# Mutations at the interface of a nanobody with a BrnT family toxin

The target was a bacterial BrnT family toxin: MSAFEYDEAKSQANLEKHGISFSDAQAIWADPDALEVQARSEDEPRFLVIGMIGQKHWSAVVTYRGTITRLISVRRSRKSEVYLYES

The starting binder was a nanobody, numbered sequentially rather than by an antibody scheme: QVQLQESGGGLEQPGGSLRLSCATSGVISAFARVGWYRQAPGKQRELVATFEVFGGIKYADFVEGRFTISRDNAKNTVYLQMNGLRPEDTAVYYCHAEGVRRLNKPPPEYWGQGTQVTVSS

Computed backbone of the complex, before any changes:
């Protein structure tokens, strides 16, 4: 079972901007075909997790704190990210 | 599966140039990473330069602006332009590709056979 953490205010802003809260975005991790690619970062490693919720592809920027996944932002996947997911 | 074939290695003088090519049987934009590593005798294999699918281009510090990685997506080919060659650049240069990682699996990795670069001392 994965454990998640996030800033509640950022989750609400993400819902307003991108149409999904970080709570609902956790369903990305229920996708057995979800993938992870390292994203650009300066200090702490960041990752892009791409998966489906229903018929839509979502991309989450995360970092890892031990076994805890910290959600940074979530948005609809771009075409290049969908391409990687479907590859 | 994915096959990588390097070419362009050889013998060069210090300060000289070489251009390495890596032909891939895979689609370059479908890799999480694709680029070049090198291994000198008795040393560990080390990154030289790589494209990262969402992170741009990464160069090892020792490159110091002397090498340039490039690609031609239509030809599924990656290049390494090596200028200002030094004797310490002598190594076997390997093309490397890393596929995307599914959350429950390690990423697939692919290696070429390598091409020898020798810079006279």
């Amino acid at each position: 079972m994965s454990a998640f953490e996030y800033d509640e205010a950022k989750s609400q802003a993400n819902l307003e901007k991108h149409g999904i809260s970080f709570s609902d975005a956790q369903a990305i991790w229920a996708d057995p075909d979800a993938l992870e690619v390292q994203a650009r970062s300066e200090d702490e490693p960041r990752f892009l997790v791409i998966g489906m919720i229903g018929q839509k592809h979502w991309s989450a920027v995360v970092t890892y704190r031990g076994t805890i996944t910290r959600l940074i932002s979530v948005r609809r996947s771009r075409k290049s990210e969908v391409y990687l997911y479907e590859s | 599966q994915v096959q990588l074939q390097e070419s362009g290695g050889g013998l060069e003088q210090p300060g000289g140039s070489l251009r390495l090519s890596c032909a891939t049987s895979g689609v370059i934009s479908a890799f999480a990473r694709v680029g070049w590593y090198r291994q000198a005798p008795g040393k560990q294999r080390e990154l030289v330069a790589t494209f990262e699918v969402f992170g741009g281009i990464k160069y090892a510090d020792f490159v110091e602006g002397r090498f340039t990685i490039s690609r031609d997506n239509a030809k599924n080919t990656v290049y390494l332009q090596m200028n200002g060659l030094r004797p310490e650049d002598t190594a076997v240069y390997y093309c490397h590709a890393e596929g995307v990682r599914r959350l429950n699996k390690p990423p697939p990795e692919y290696w070429g056979q390598g091409t020898q670069v020798t810079v006279s001392s």

All structures and binding outcomes described here came from computation, and none was measured experimentally.

## CDR1, CDR3 and the target's C-terminal region

In the first trial, Ala30→Arg in CDR1 improved predicted affinity over the starting design. Alanine had only rested against target Tyr83, whereas the longer arginine packed against and hydrogen-bonded to both Tyr83 and Ser87, which probably explained the gain. This variant became the parent sequence, the best design so far and the basis for further mutation.

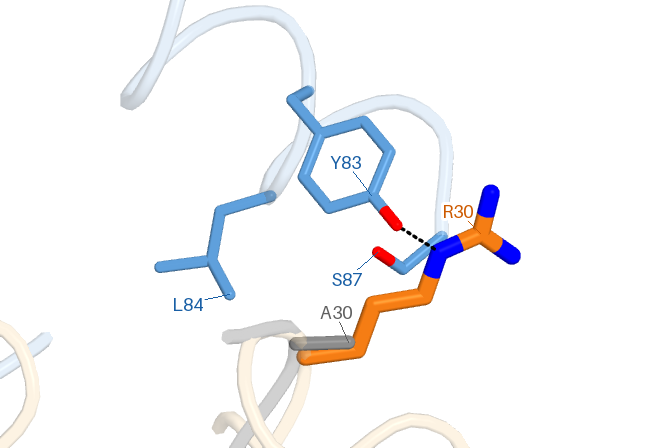
Ala30→Arg near target Tyr83, Leu84 and Ser87, with the old side chain gray, the new one orange and target residues blue. Throughout, dashed lines are the polar contacts of just the one model drawn; a bond that most other predictions lack is treated as absent in the text.

After Arg102→Pro in CDR3, the interface was predicted to be less stable, and the mutation was dropped. Arginine had contacted target Leu35 and hydrogen-bonded to the backbone of Asp33, Tyr85 and Ser87. The variant could not be placed reliably, perhaps because proline restricted the loop's backbone.

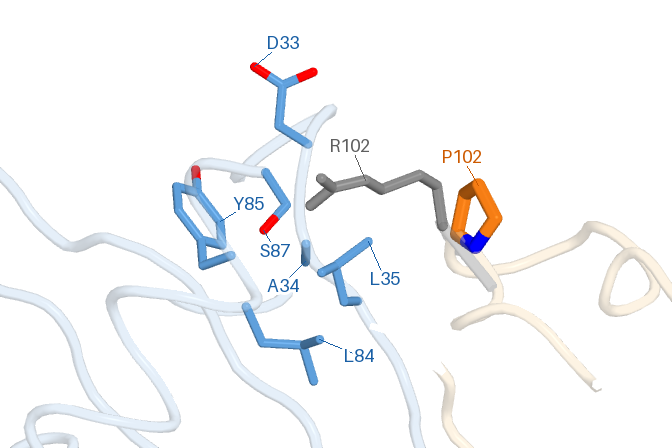
Arg102→Pro near target Asp33, Leu35, Tyr85 and Ser87.

The binder next received Ile28→Val, Arg30→Ala, Gly56→Ser and Pro108→Lys, which greatly impaired predicted binding and were discarded. No dependable complex emerged. Only Arg30 had made steady contacts, but the starting design had formed an interface with alanine there, so the other mutations may have contributed indirectly.

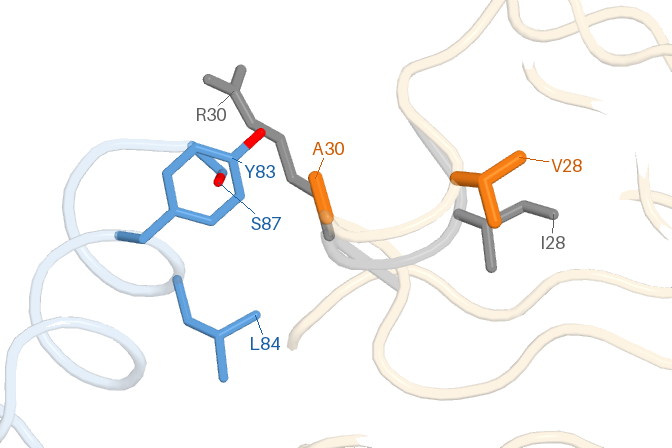
Arg30→Ala and Ile28→Val near target Tyr83, Leu84 and Ser87.

## CDR3 beside target Ala34

With Leu103→Pro, predicted affinity fell far below that of the parent sequence. Leucine had packed against target Trp29 and Ala34 and shared a backbone hydrogen bond with Ala34. Proline lacks an amide hydrogen and could disrupt such pairing, which may explain why no reliable binding arrangement was found.

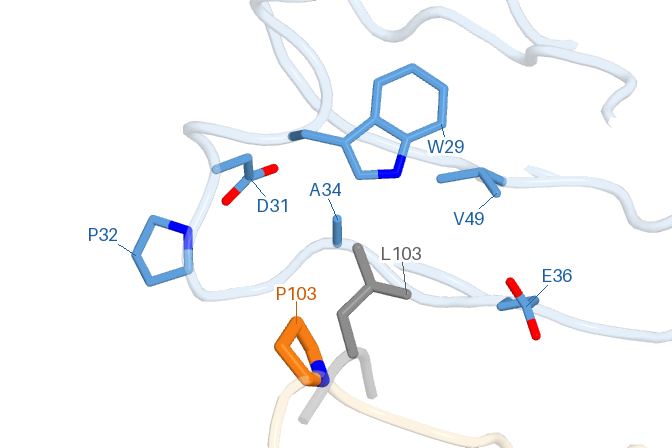
Leu103→Pro near target Trp29, Ala34 and Val49.

The modelled interface after Leu103→Arg was less stable. Arginine preserved the backbone bond to target Ala34 but lay against Pro32 instead of Trp29, suggesting that a charged side chain suited this nonpolar patch poorly. Binder Arg30 also lost its hydrogen bond to target Ser87, and binder Arg101 its salt bridge to target Glu36. Neither replacement of Leu103 was kept.

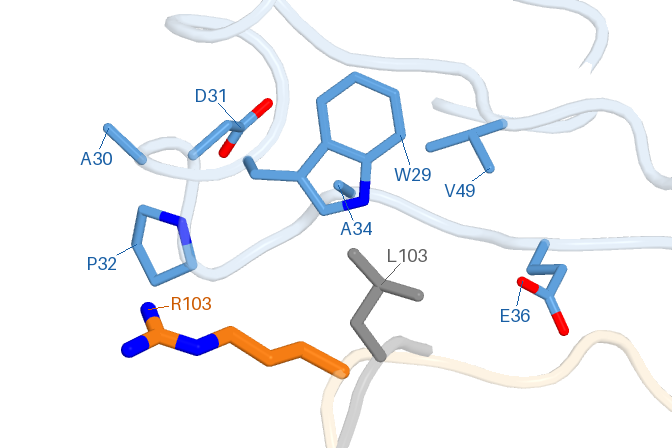
Leu103→Arg near target Trp29, Pro32 and Ala34.

## CDR2 beside target Arg40

The next trial combined Glu52→Tyr, Val53→Leu, Lys58→Asp and Glu98→Ile, and predicted binding was enhanced. Positions 52 and 58 had lacked steady contacts, but Tyr52 now lay along target Gln38, Ala39 and Arg40, and Asp58 formed a salt bridge with Arg40. Leu53 added target Val37 to the existing Leu84 contact, while position 98 remained without a partner.

Elsewhere, binder Ile57 gained a backbone hydrogen bond to target Arg40, and binder Leu103 reached target Glu36, although the binder's Arg30 and Arg102 lost some contacts with the target's C-terminus. Broader packing and complementary charge plausibly helped, but no single mutation could be credited. All four entered the parent sequence.

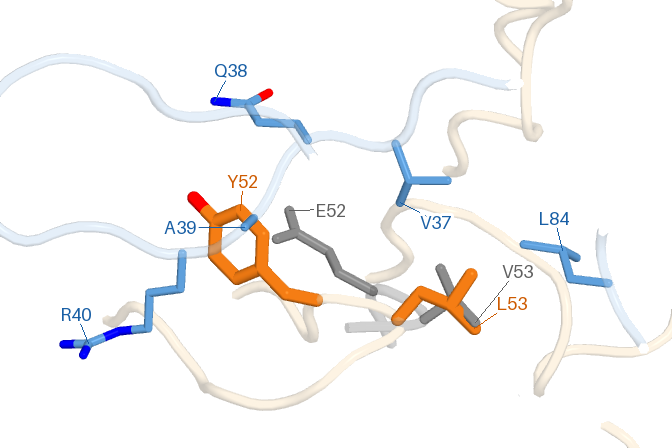
Val53→Leu and Glu52→Tyr near target Val37, Gln38, Ala39, Arg40 and Leu84.

## CDR3 and the margins of the interface

Gly99→Glu left predicted affinity about level with the parent sequence and was not adopted. Neither residue contacted the target consistently, so the added charge apparently had no partner there.

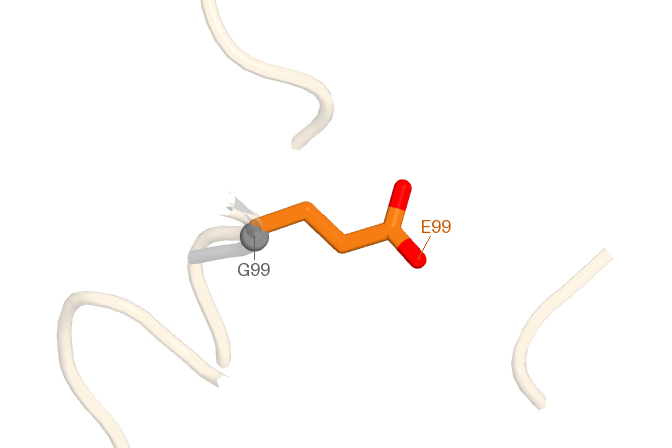
Gly99→Glu, with no target residue close enough to be drawn.

The interface after Pro107→Thr was predicted to be more stable, and the mutation was carried forward. The contacts did not explain this result: neither residue engaged the target steadily, and binder Arg102 lost its hydrogen bond to the backbone of target Asp33.

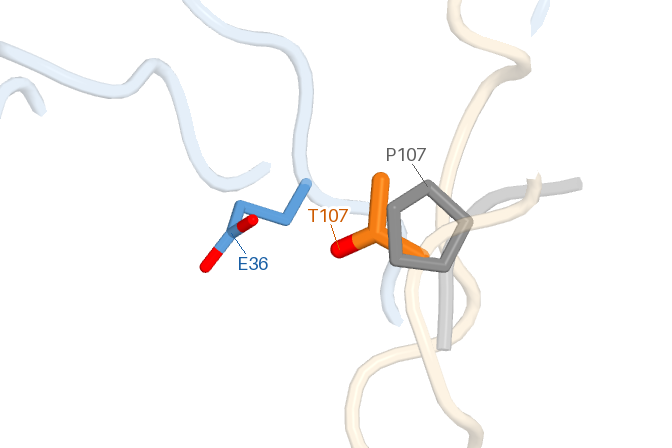
Pro107→Thr near target Glu36.

The binder was then changed by Ile28→Leu and Arg102→Met, which enhanced predicted binding and were both retained. Position 28 made no steady contact before or after. Methionine gave up arginine's salt bridge with target Asp33 and only grazed the stretch from Pro32 to Leu35. Meanwhile, binder Arg30 gained a hydrogen bond to the backbone of target Leu84, and binder Arg33 one to target Gln38. The benefit may therefore have come from better seating of CDR1, though the two mutations were not separated.

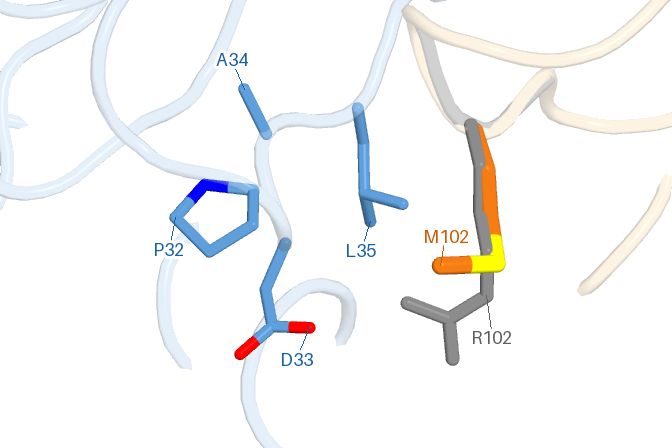
Arg102→Met near target Pro32, Asp33, Ala34 and Leu35.

## CDR1 and CDR2 around target Val37, Arg40 and Leu84

With Ser29→Leu, Arg30→Ser, Phe54→Leu and Asp58→Glu, predicted affinity was greatly diminished, and the parent sequence stood. Phe54 had nestled among target Val37, Leu48, Ile50, Ser80, Glu81 and Leu84, whereas leucine reached only Val37 and Leu48. Positions 29 and 30 lost touch with the target, and Glu58 merely brushed target Arg40, without the salt bridge. New contacts, including those of binder Phe31 with target Leu84 and Ser87, apparently did not compensate. Poorer filling of the space between the target's strands and helix was one likely contributor.

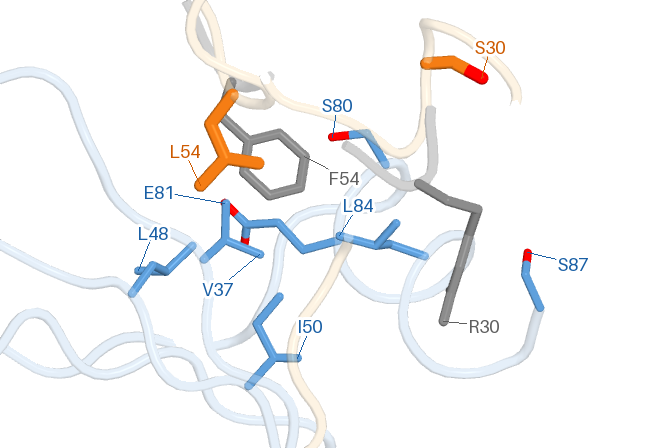
Phe54→Leu and Arg30→Ser near target Val37, Leu48, Ile50 and Leu84.

After Ser29→Asp, Tyr52→Phe, Leu53→Ile and Gly56→Phe, the computed interface was far less stable, and the set was rejected. Phe52 kept target Arg40 but lost Ala39, while Ile53 touched target Leu84 as well as Val37. Positions 29 and 56 remained marginal. Binder Arg30 lost its hold on target Leu84, and binder Arg33 its packing against target Gln38, suggesting that the combination had unsettled CDR1.

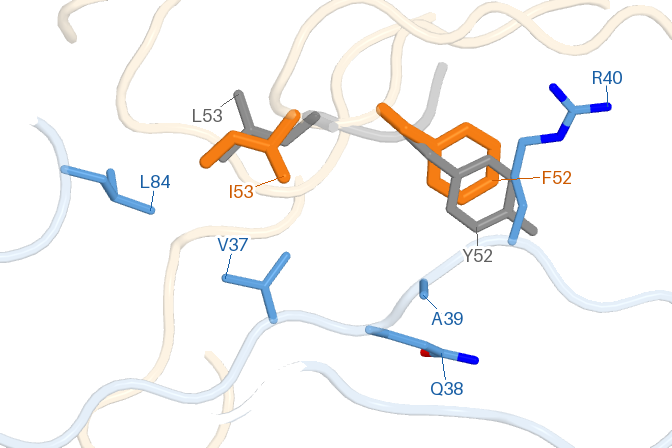
Tyr52→Phe and Leu53→Ile near target Val37, Ala39, Arg40 and Leu84.

Changing the binder by Asp58→Asn had essentially no net effect on predicted binding, and aspartate stayed. The neutral amide lost the salt bridge and made only glancing contact with target Arg40, implying that this charge pair contributed little.

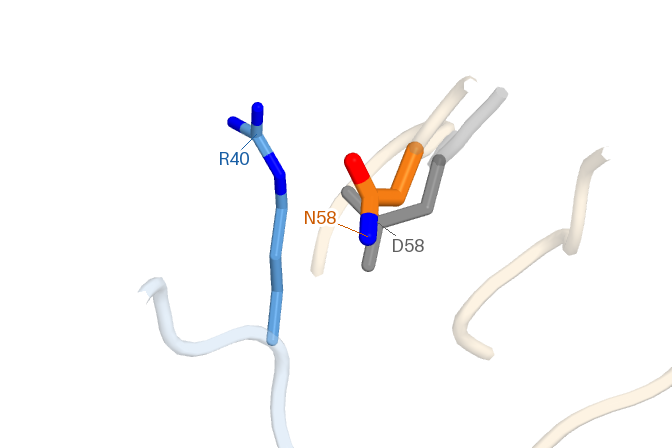
Asp58→Asn near target Arg40.

## The patches around target Trp29 and Leu48

Leu103→Met roughly retained the predicted affinity of the parent sequence and was not adopted. Leucine had packed against target Trp29, Ala34 and Val49, while methionine lay along Ala34, Leu35 and Glu36. The backbone bond to Ala34 survived, and one nonpolar side chain seemed able to stand in for another.

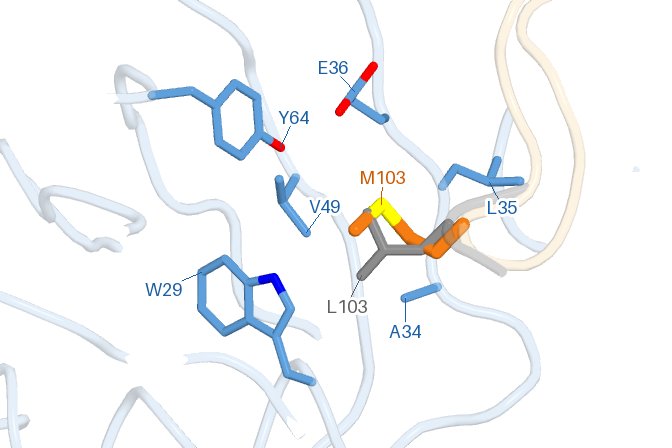
Leu103→Met near target Trp29, Ala34, Leu35, Glu36 and Val49.

The interface after Ser29→Thr, Phe54→Ser, Ile57→Leu and Arg101→Asn was predicted to be far less stable, and none of these mutations was kept. The complex could not be modelled with confidence. Removing the Phe54 ring and the salt bridge from Arg101 to target Glu36 could each have mattered, as could disturbing the backbone bond between Ile57 and target Arg40.

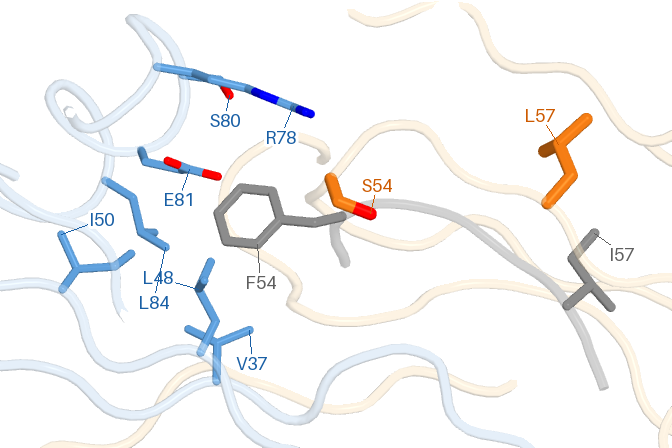
Phe54→Ser and Ile57→Leu near target Val37, Leu48, Ile50 and Leu84.

The single mutation Phe54→Gly severely impaired predicted binding and was discarded. With the ring no longer spanning the target's strands and helix, no trustworthy placement remained. This trial isolated the importance of Phe54, most likely as a hydrophobic anchor, although glycine's flexibility may have added to the loss.

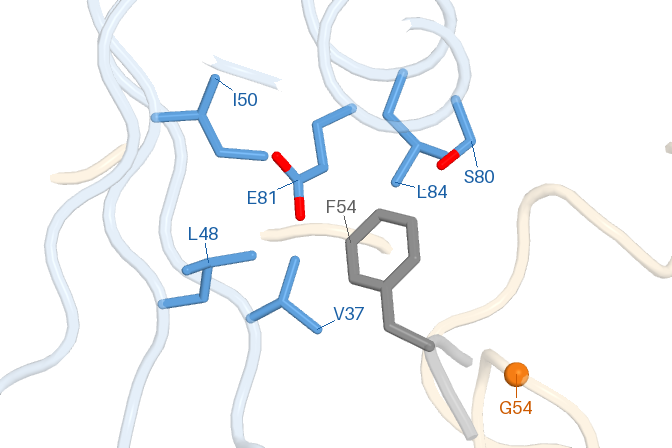
Phe54→Gly near target Val37, Leu48, Ile50, Ser80, Glu81 and Leu84.

## Along the target from Pro32 to Arg40

With Asn104→Gly, predicted affinity stayed near that of the parent sequence, which was kept. Asparagine had only skimmed target Pro32 and glycine made no steady contact, so little appeared to be lost.

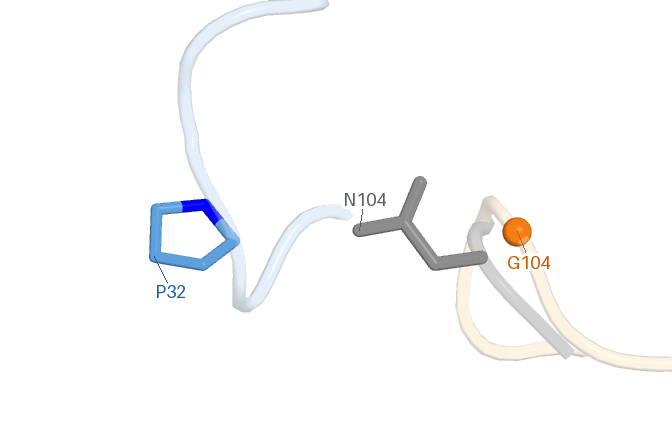
Asn104→Gly near target Pro32.

The modelled interface after Leu103→Ile was about as stable as before, and leucine remained. Isoleucine reproduced both the packing against target Trp29, Ala34 and Val49 and the backbone bond, consistent with a patch that tolerated different nonpolar shapes.

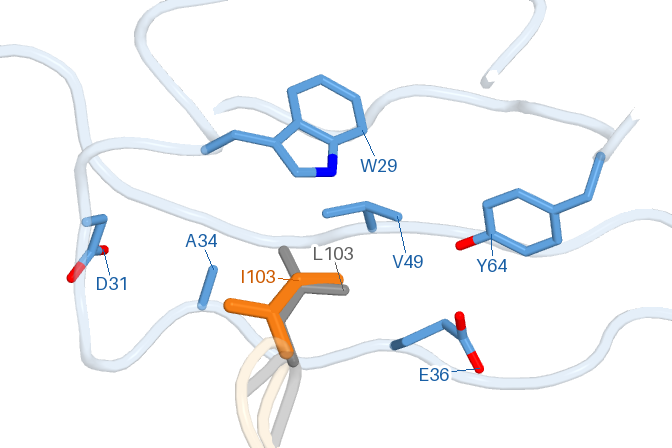
Leu103→Ile near target Trp29, Ala34 and Val49.

Altering the binder by Arg33→Trp and Gly55→Gln greatly impaired predicted binding, and the pair was rejected. Tryptophan still lay against target Gln38 but lost the hydrogen bond. Where glycine had scarcely reached target Arg40, Gln55 packed against Ala39 and Arg40 and hydrogen-bonded to the latter's backbone. The lost bond, tryptophan's bulk or a need for glycine in the CDR2 turn may have outweighed these gains.

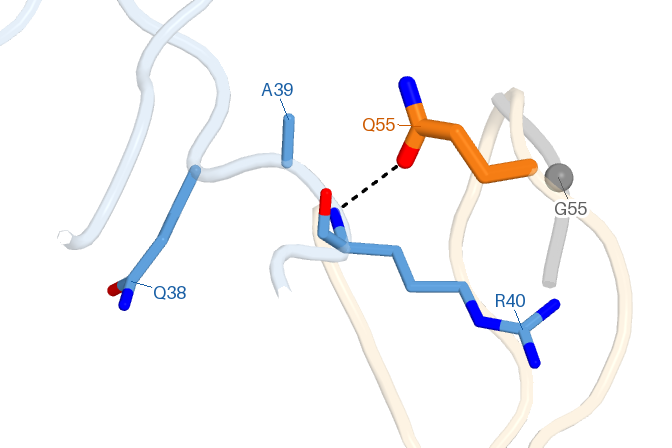
Gly55→Gln near target Gln38, Ala39 and Arg40.

## The interface as a whole

The best design overall arose from the trial of Ile28→Leu and Arg102→Met: QVQLQESGGGLEQPGGSLRLSCATSGVLSRFARVGWYRQAPGKQRELVATFYLFGGIDYADFVEGRFTISRDNAKNTVYLQMNGLRPEDTAVYYCHAIGVRMLNKPTPEYWGQGTQVTVSS

It also carried Ala30→Arg, Glu52→Tyr, Val53→Leu, Lys58→Asp, Glu98→Ile and Pro107→Thr. Its interface was modelled with confidence, and its predicted binding was far better than that of the starting nanobody.

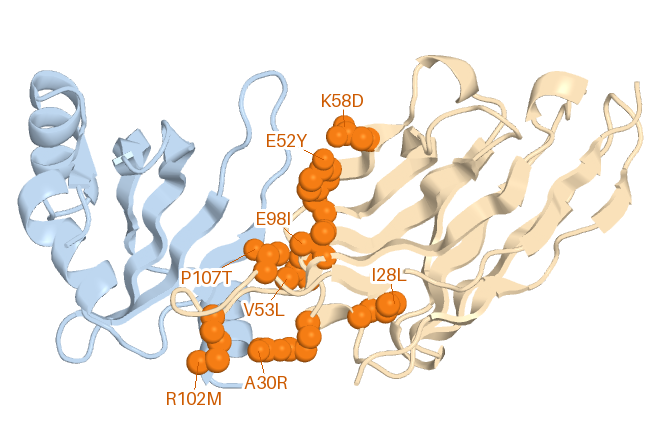
The final complex, with the target pale blue, the binder pale orange and side chains that differ from the start as orange spheres.

The predictions favored a binder anchored by the aromatic ring of Phe54, with the nonpolar Ala32, Leu53 and Val100 covering the surface around target Val37. In CDR3, they favored backbone pairing of positions 101 and 103 with target Glu36 and Ala34, with Arg101 supplying a complementary charge and leucine, isoleucine or methionine at 103. The preferred design also used Arg30 and Arg33 for hydrogen bonds to target Leu84 and Gln38, and Tyr52 for packing against target Ala39 and Arg40.

Binder position 58 accepted aspartate or asparagine, and positions 99 and 104 tolerated the replacements tried. The predictions disfavored removing the ring at 54, placing proline at 102 or 103, and placing arginine at 103. They also argued against small residues at 30 and, less certainly because they were tried only together, bulkier residues at 33 and 55.